# A minibinder against a TehB-like protein

The target is a tellurite resistance methyltransferase TehB-like domain-containing protein from Bacillales. Its binding site combines an exposed strand with neighbouring helices and loops. All structures and binding effects here are computed, not measured.

Target sequence: MKEKQKWNAKYEERLKEITMPIPNQRLTGMEPYLMSGGTALDIACGLGGNSYYLARLGYKVRGIDISDKAIQYVEEQAARNKLNIQAEVRDLTEVGSFQFKANFFDLVVVAYYLDRRLFPSIHHWVKVGGYVFMDTYYHSPKLESQRVSNDFLLQSNELLREFRDWKVLSYEEDERSGRQMIFCEKTK

Starting binder, 93 residues: MSKEEIEEENAGKPGAVLYQKREGKLTLYLIRKKKGYQLIFDYYPKETGKSPFVMTIDVFKMLSKEEIEELKEFGREIFKELFKFLEKIEKRK

The predicted pose of the binder on its target:
Amino acid sequence: MKEKQKWNAKYEERLKEITMPIPNQRLTGMEPYLMSGGTALDIACGLGGNSYYLARLGYKVRGIDISDKAIQYVEEQAARNKLNIQAEVRDLTEVGSFQFKANFFDLVVVAYYLDRRLFPSIHHWVKVGGYVFMDTYYHSPKLESQRVSNDFLLQSNELLREFRDWKVLSYEEDERSGRQMIFCEKTK
Amino acid sequence: MSKEEIEEENAGKPGAVLYQKREGKLTLYLIRKKKGYQLIFDYYPKETGKSPFVMTIDVFKMLSKEEIEELKEFGREIFKELFKFLEKIEKRK
Repeated sequence: MKEKQKWNAKYEERLKEITMPIPNQRLTGMEPYLMSGGTALDIACGLGGNSYYLARLGYKVRGIDISDKAIQYVEEQAARNKLNIQAEVRDLTEVGSFQFKANFFDLVVVAYYLDRRLFPSIHHWVKVGGYVFMDTYYHSPKLESQRVSNDFLLQSNELLREFRDWKVLSYEEDERSGRQMIFCEKTK
Repeated sequence: MSKEEIEEENAGKPGAVLYQKREGKLTLYLIRKKKGYQLIFDYYPKETGKSPFVMTIDVFKMLSKEEIEELKEFGREIFKELFKFLEKIEKRK
């Protein structure tokens, strides 16, 4: 409940700035892998930048976020632009409050969000041959004064460890922005 | 395009994983950087938890044959000293 109110306030403020949400640029850099389309899950989709991008590539997109303000915006934009997006309000802090079938998504995207309790579910939900893209914050040596709990920051190389049984296609740590990114394919 | 062709076209981009291999509890990665490469040797003795040991090597340029031969000799000695050090610390706890 407090988390929902916090995010609703943030998105309401961003909507006043009249900025069209843009997709994560590291995600768009993976576009050659994404041209086959399929079904995609956008976890913590926010105002929908990644969802819109994936829908334009031909994905059937499922977006989830705790903010009903963000979800309302995403659904309005999807209807206006005839994009194949189903967006849904879900409390991401309650593991098990939402479920998907095993081996269902061709792509799962998590940008600017971390809940390690979702990792087993993400492994479970992605099809063999499907992909995971994650780009979120980590403990960067250049940002050691970060005032964020360890629960919200990856450790260095954490995504490589988490997905070491997958085929890792791209991996970056950016010390300046404090972001760790992985793009990987489920092989078994 | 095949997945192999996509990988080849993207091999020059920063972040591209050019090689990945798992040998038991060790996972090796070769990752393209903006300039050069990064090798990551990550050791996982258990299925869960943090790696107790990771070695990261940054290669800033193509090494000459002579430089590679010198590093082979130094590498053997460096690993000997590393393991002596780790054993010494283990005995002190």

Residues belong to the binder unless assigned to the target. The first helix lies against target P32 and Y33, the following loop runs along target V168 to Y171, and the sheet faces target L160, R161, R164 and D165. Each mutant is built on and compared with the reference, the best design so far.

## The central strand and its flanks

The V17Y/K50L mutant's affinity probably sinks far below that of the starting reference. V17 rests against target V168, L169 and S170, pairing backbones with L169, while K50 touches target Q155. The mutant cannot be placed reliably, so its contacts are unknown. Tyrosine may be too bulky for such close pairing.

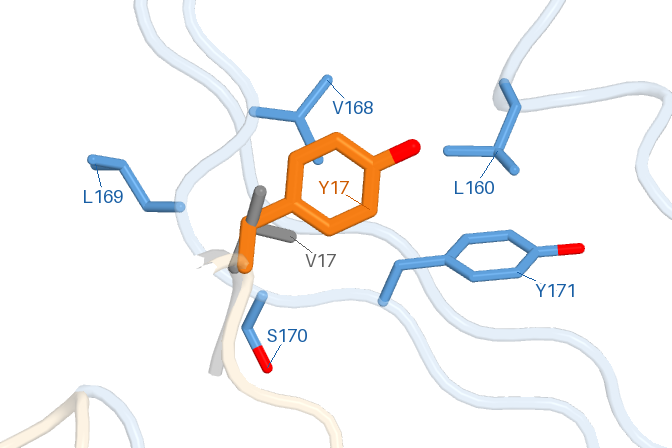
V17Y beside target V168, L169 and S170, with the old side chain gray, the new one orange and target residues blue. In every panel, a dashed line is a polar contact in that particular model; some don't hold up in repeat predictions, and the text doesn't count them.

By the model's reckoning, E7R/Y29T/I40L is a weaker binder than the reference. E7 lies against target Y33 and L169 and forms a salt bridge with target K167, where arginine instead brings like charges together. Threonine loses Y29's hydrogen bond to the target L160 backbone and most of its nonpolar contact. Position 40 stays peripheral, making the other replacements likelier causes.

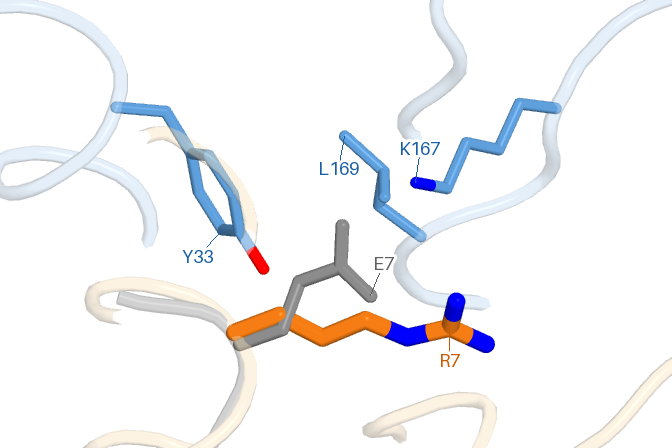
E7R with target Y33, K167 and L169.

N10F/P45D should bind more tightly than the reference, and takes its place. N10 only grazes the target, whereas phenylalanine settles against target M30, Y33 and S170. Position 45 makes no lasting contact either way, but G24, K25 and T27 gain hydrogen bonds to target R164. Covering methionine and tyrosine with an aromatic ring plausibly helps, although neither replacement is tested alone.

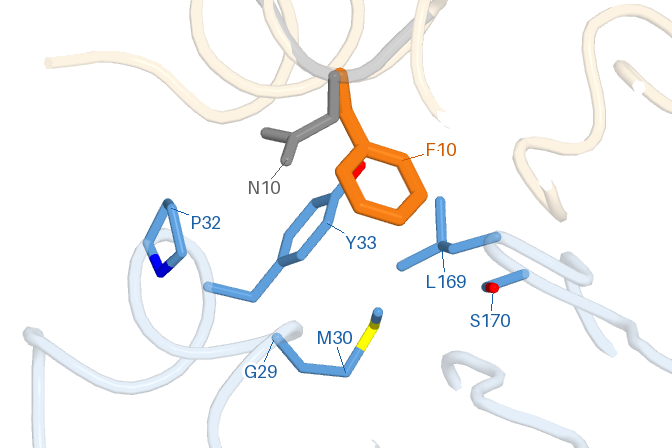
N10F with target M30, Y33 and S170.

## The charged loop at target R164 and D165

R22K/K33Q/K35D is expected to raise affinity greatly, and becomes the reference. Lysine keeps arginine's salt bridge to target D165 and fits more closely against that residue, while remaining near the positive target R164. Positions 33 and 35 stay off the interface, and K46 loses a salt bridge to target D165. These contacts hardly explain so large a gain; the reduced positive charge may contribute.

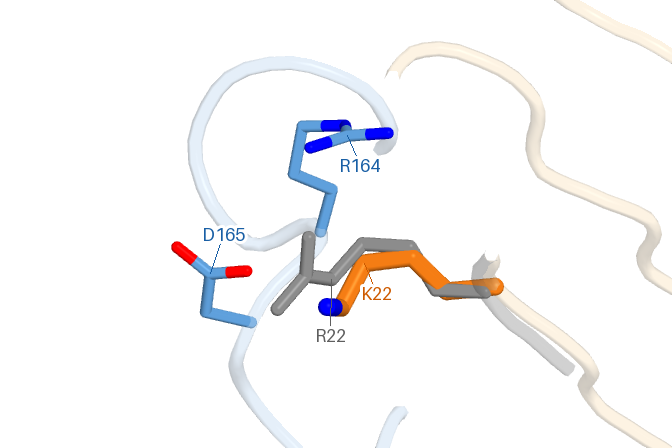
R22K with target R164 and D165.

The affinity of K22E/L26M/V54L probably falls far below the reference's. Glutamate still touches target R164 but gives up the salt bridge to target D165, and forms none with the arginine. Positions 26 and 54 remain marginal, so I suspect position 22 needs its positive charge.

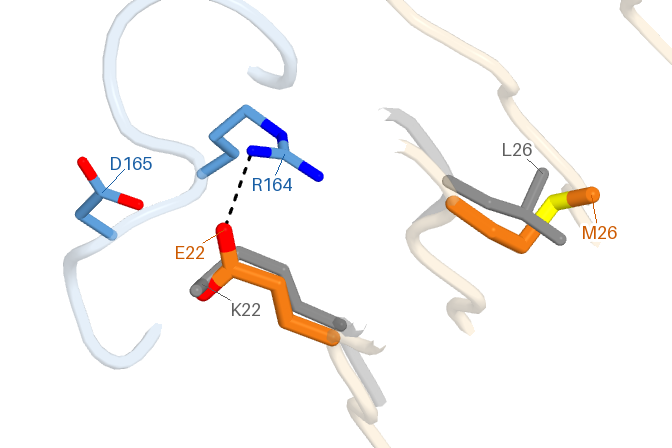
K22E and L26M with target R164 and D165.

## The first helix and the strand-pairing loop

The model makes E7I/F10R a much weaker binder than the reference. Isoleucine preserves contact with target Y33 and L169 but cannot form the salt bridge to target K167. Arginine still covers target M30 and Y33 and adds a hydrogen bond to the target G29 backbone. Losing an ion pair and placing charge on a largely nonpolar patch could each outweigh that bond.

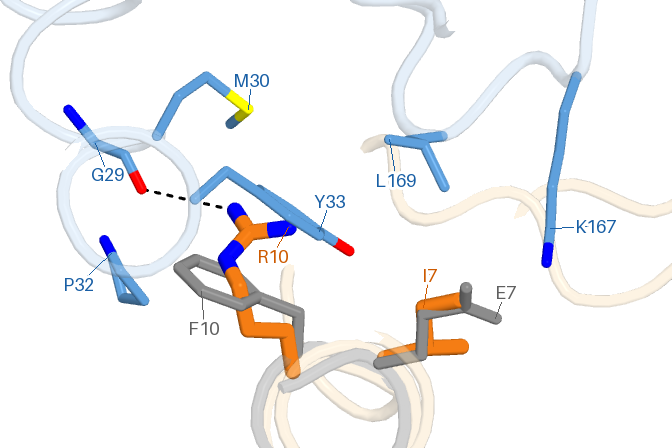
E7I and F10R with target M30, Y33, K167 and L169.

G15Q/Q20Y should bind far less tightly than the reference. The G15 backbone hydrogen-bonds to target S170 and Y171, and Q20 to the backbone of target W166 and V168. All these bonds disappear: Q15 lies against target K167 instead, and Y20 finds no stable partner. The loop may need glycine's conformational freedom, and tyrosine cannot mimic an amide's geometry.

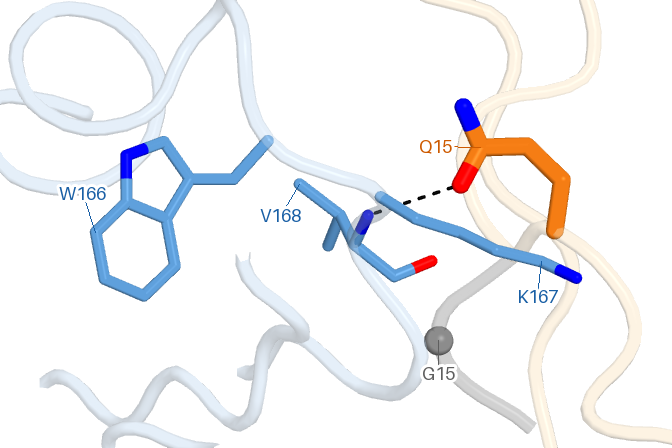
G15Q near target W166, K167 and V168, with the old binder laid onto the new pose.

F10D/S51T is expected to lower affinity sharply. Aspartate leaves target M30 and only brushes target Y33, as one might expect of a short, charged group at a greasy surface. Threonine touches target R161 but loses serine's hydrogen bond to it, which may add to the cost.

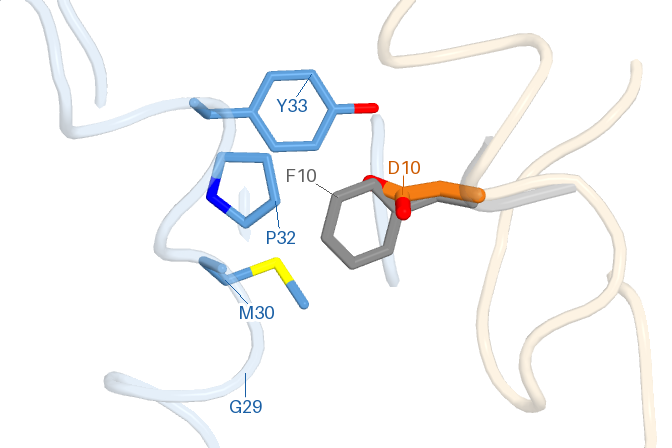
F10D with target M30, P32 and Y33.

The G15W/V17L mutant's affinity probably drops far below the reference's. Both original residues pair backbones with the target strand, and no dependable arrangement emerges for the mutant. My inference is that larger side chains obstruct this close approach.

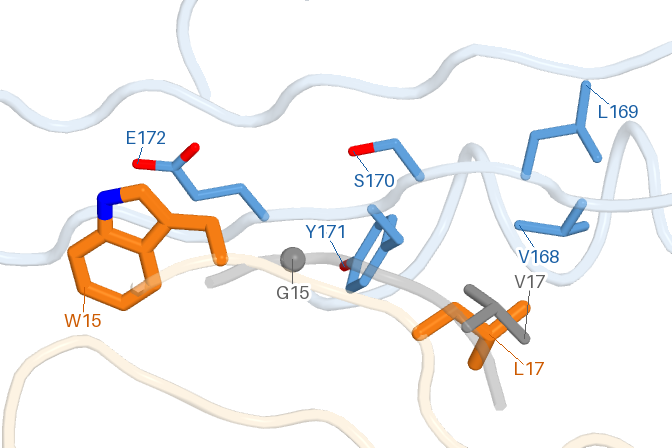
G15W and V17L along target V168 to E172.

As modelled, I6M/F10W/A16W is a much weaker binder than the reference. Methionine keeps I6's contacts with target P32 and Y33, but W10 moves from target M30 and Y33 to G29 and P32. Where alanine scarcely reached the surface, W16 now covers target Y33 and L169, which E7 vacates. The large rings seem to crowd the patch.

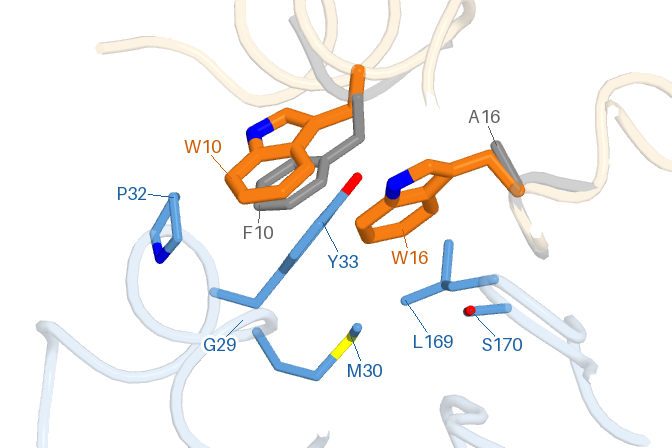
F10W and A16W with target G29, P32, Y33 and L169.

F10L/K25N/M62P should bind about as well as the reference, which is retained. Leucine keeps contact with target Y33 and trades target M30 for P32, suggesting that an aromatic ring is not essential. Position 25 bonds to target R164 through its backbone, which asparagine does equally well, and position 62 stays off the interface.

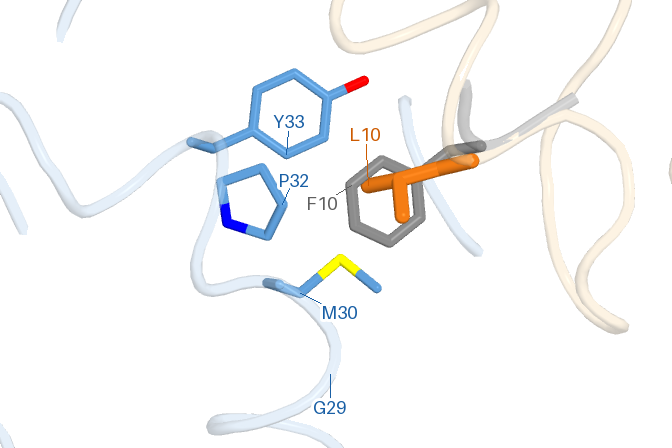
F10L with target M30, P32 and Y33.

## The sheet face and the helical rim

I31V/V54A is predicted to reduce affinity greatly. Valine largely withdraws from target Y171, and alanine loses V54's faint contact with target N157 and R161. I40 gains contact with target L160 and Y171, apparently without compensating. Trimming these side chains may loosen the interface or the binder's own sheet.

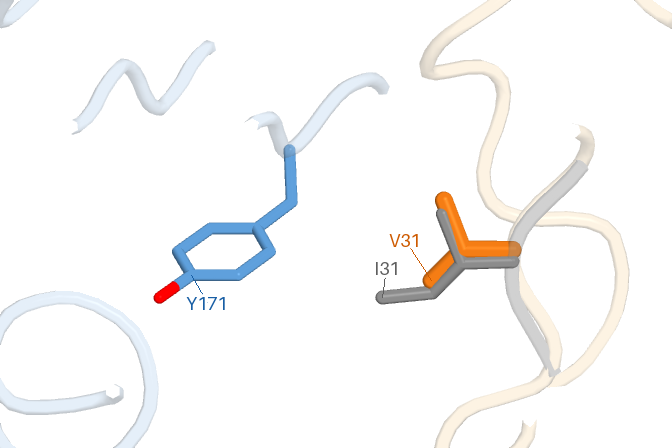
I31V with target Y171.

The affinity of K3Y/Y44E probably falls below the reference's. Tyrosine reaches target Y33 and hydrogen-bonds to target E185, but loses lysine's salt bridge there and its bond to the target G129 backbone. E44 keeps contact with target R161 and gains a salt bridge to target R164, while S51 loses its bond to target R161. The new ion pair appears not to repay these losses.

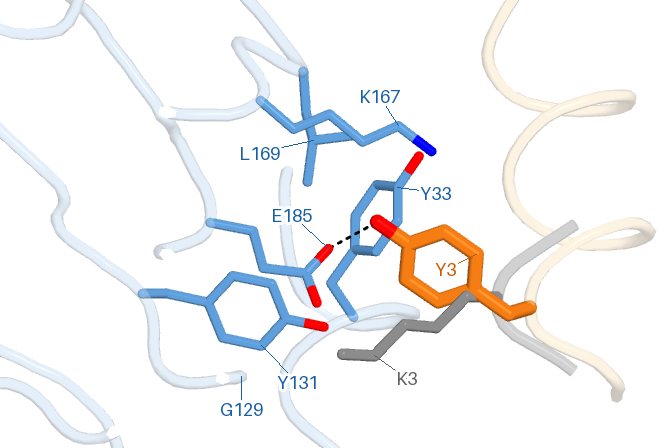
K3Y with target Y33, G129 and E185.

By the model's reckoning, P14K/D42E is about as good a binder as the reference, and is not carried forward. Lysine, like proline, only skims target E172. Glutamate preserves D42's salt bridge to target R161, so either acid seems to serve.

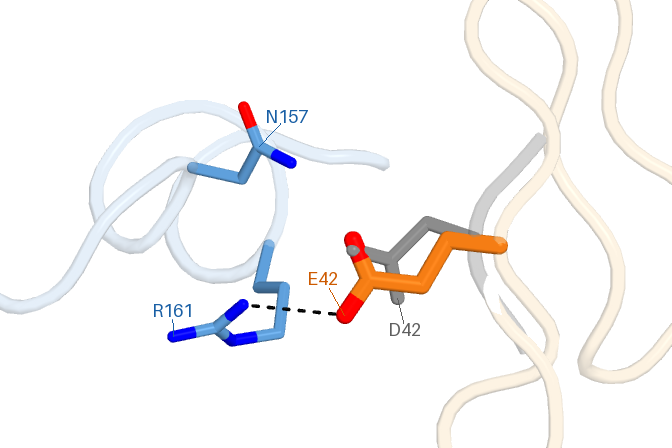
D42E with target N157 and R161.

F10I/K22R should bind much less tightly than the reference. Isoleucine trades target M30 for P32, and E7 slips off target L169. Arginine retains the salt bridge to target D165 but loses lysine's close fit there. Since leucine made the same trade in a mutant that held level, suspicion falls on arginine, though isoleucine's β-branching also suits a helix less well.

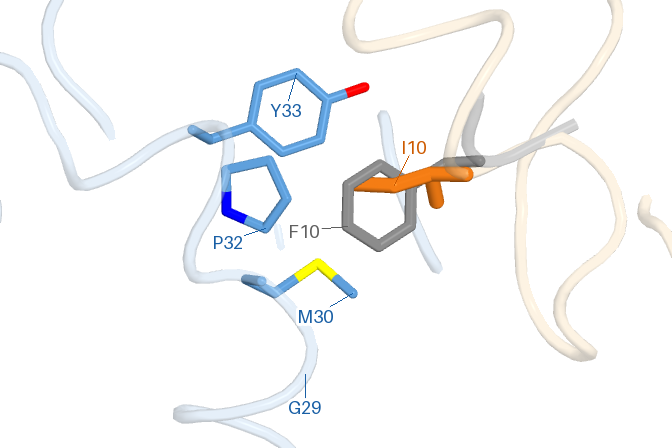
F10I with target M30, P32 and Y33.

E9L/T27S/F83Y is expected to leave affinity about intact, and the reference stands. L9 reaches target P32, where glutamate had no lasting contact. Serine hydrogen-bonds to target R164 where threonine leaned against it, and position 83 stays away from the target. The new contacts bring no evident net gain.

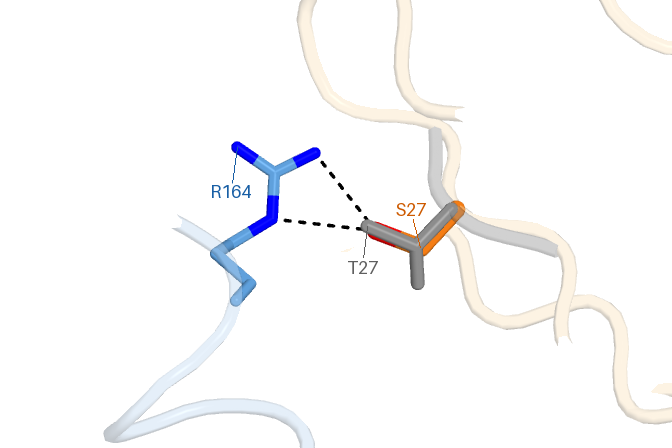
T27S with target R164.

The G15E/V17F/Y29M mutant's affinity probably sinks far below the reference's. It has no trustworthy docked structure, so only the old contacts can guide us. Both strand-pairing residues grow larger, and methionine lacks the hydroxyl that Y29 offers the target L160 backbone. Any of these changes could be responsible.

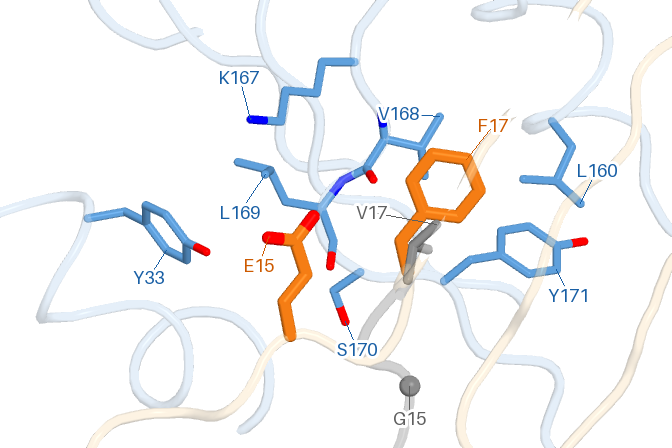
G15E and V17F near target V168 to Y171, with the mutant laid onto the earlier design's pose.

## The whole interface

The best design is N10F/R22K/K33Q/K35D/P45D, predicted to bind far more tightly than the start.

Final sequence: MSKEEIEEEFAGKPGAVLYQKKEGKLTLYLIRQKDGYQLIFDYYDKETGKSPFVMTIDVFKMLSKEEIEELKEFGREIFKELFKFLEKIEKRK

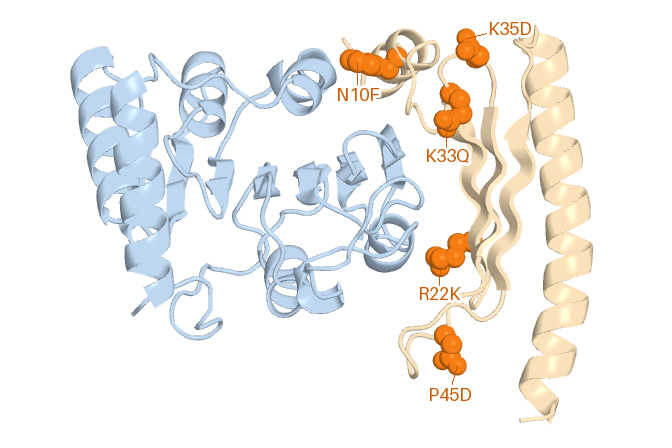
The final complex, with the target pale blue, the binder pale orange and side chains that differ from the start as orange spheres.

Because replacements always came in groups, preferences at single positions are inferences. The predictions favor a compact loop, with G15 and V17 pairing backbones with the target strand. Beside it, Q20 and Y29 supply hydrogen bonds to the target backbone, and I31 covers target Y171. On the helical side, they favor phenylalanine or leucine at position 10, alongside I6 over target Y33.

Around this centre, they favor complementary charges: K3 for target E185, E7 for target K167, lysine at 22 for target D165, and either acid at 42 for target R161. They disfavor enlarging the pairing loop, putting charge or excess bulk at position 10, trimming the sheet's nonpolar side chains, and giving up existing salt bridges.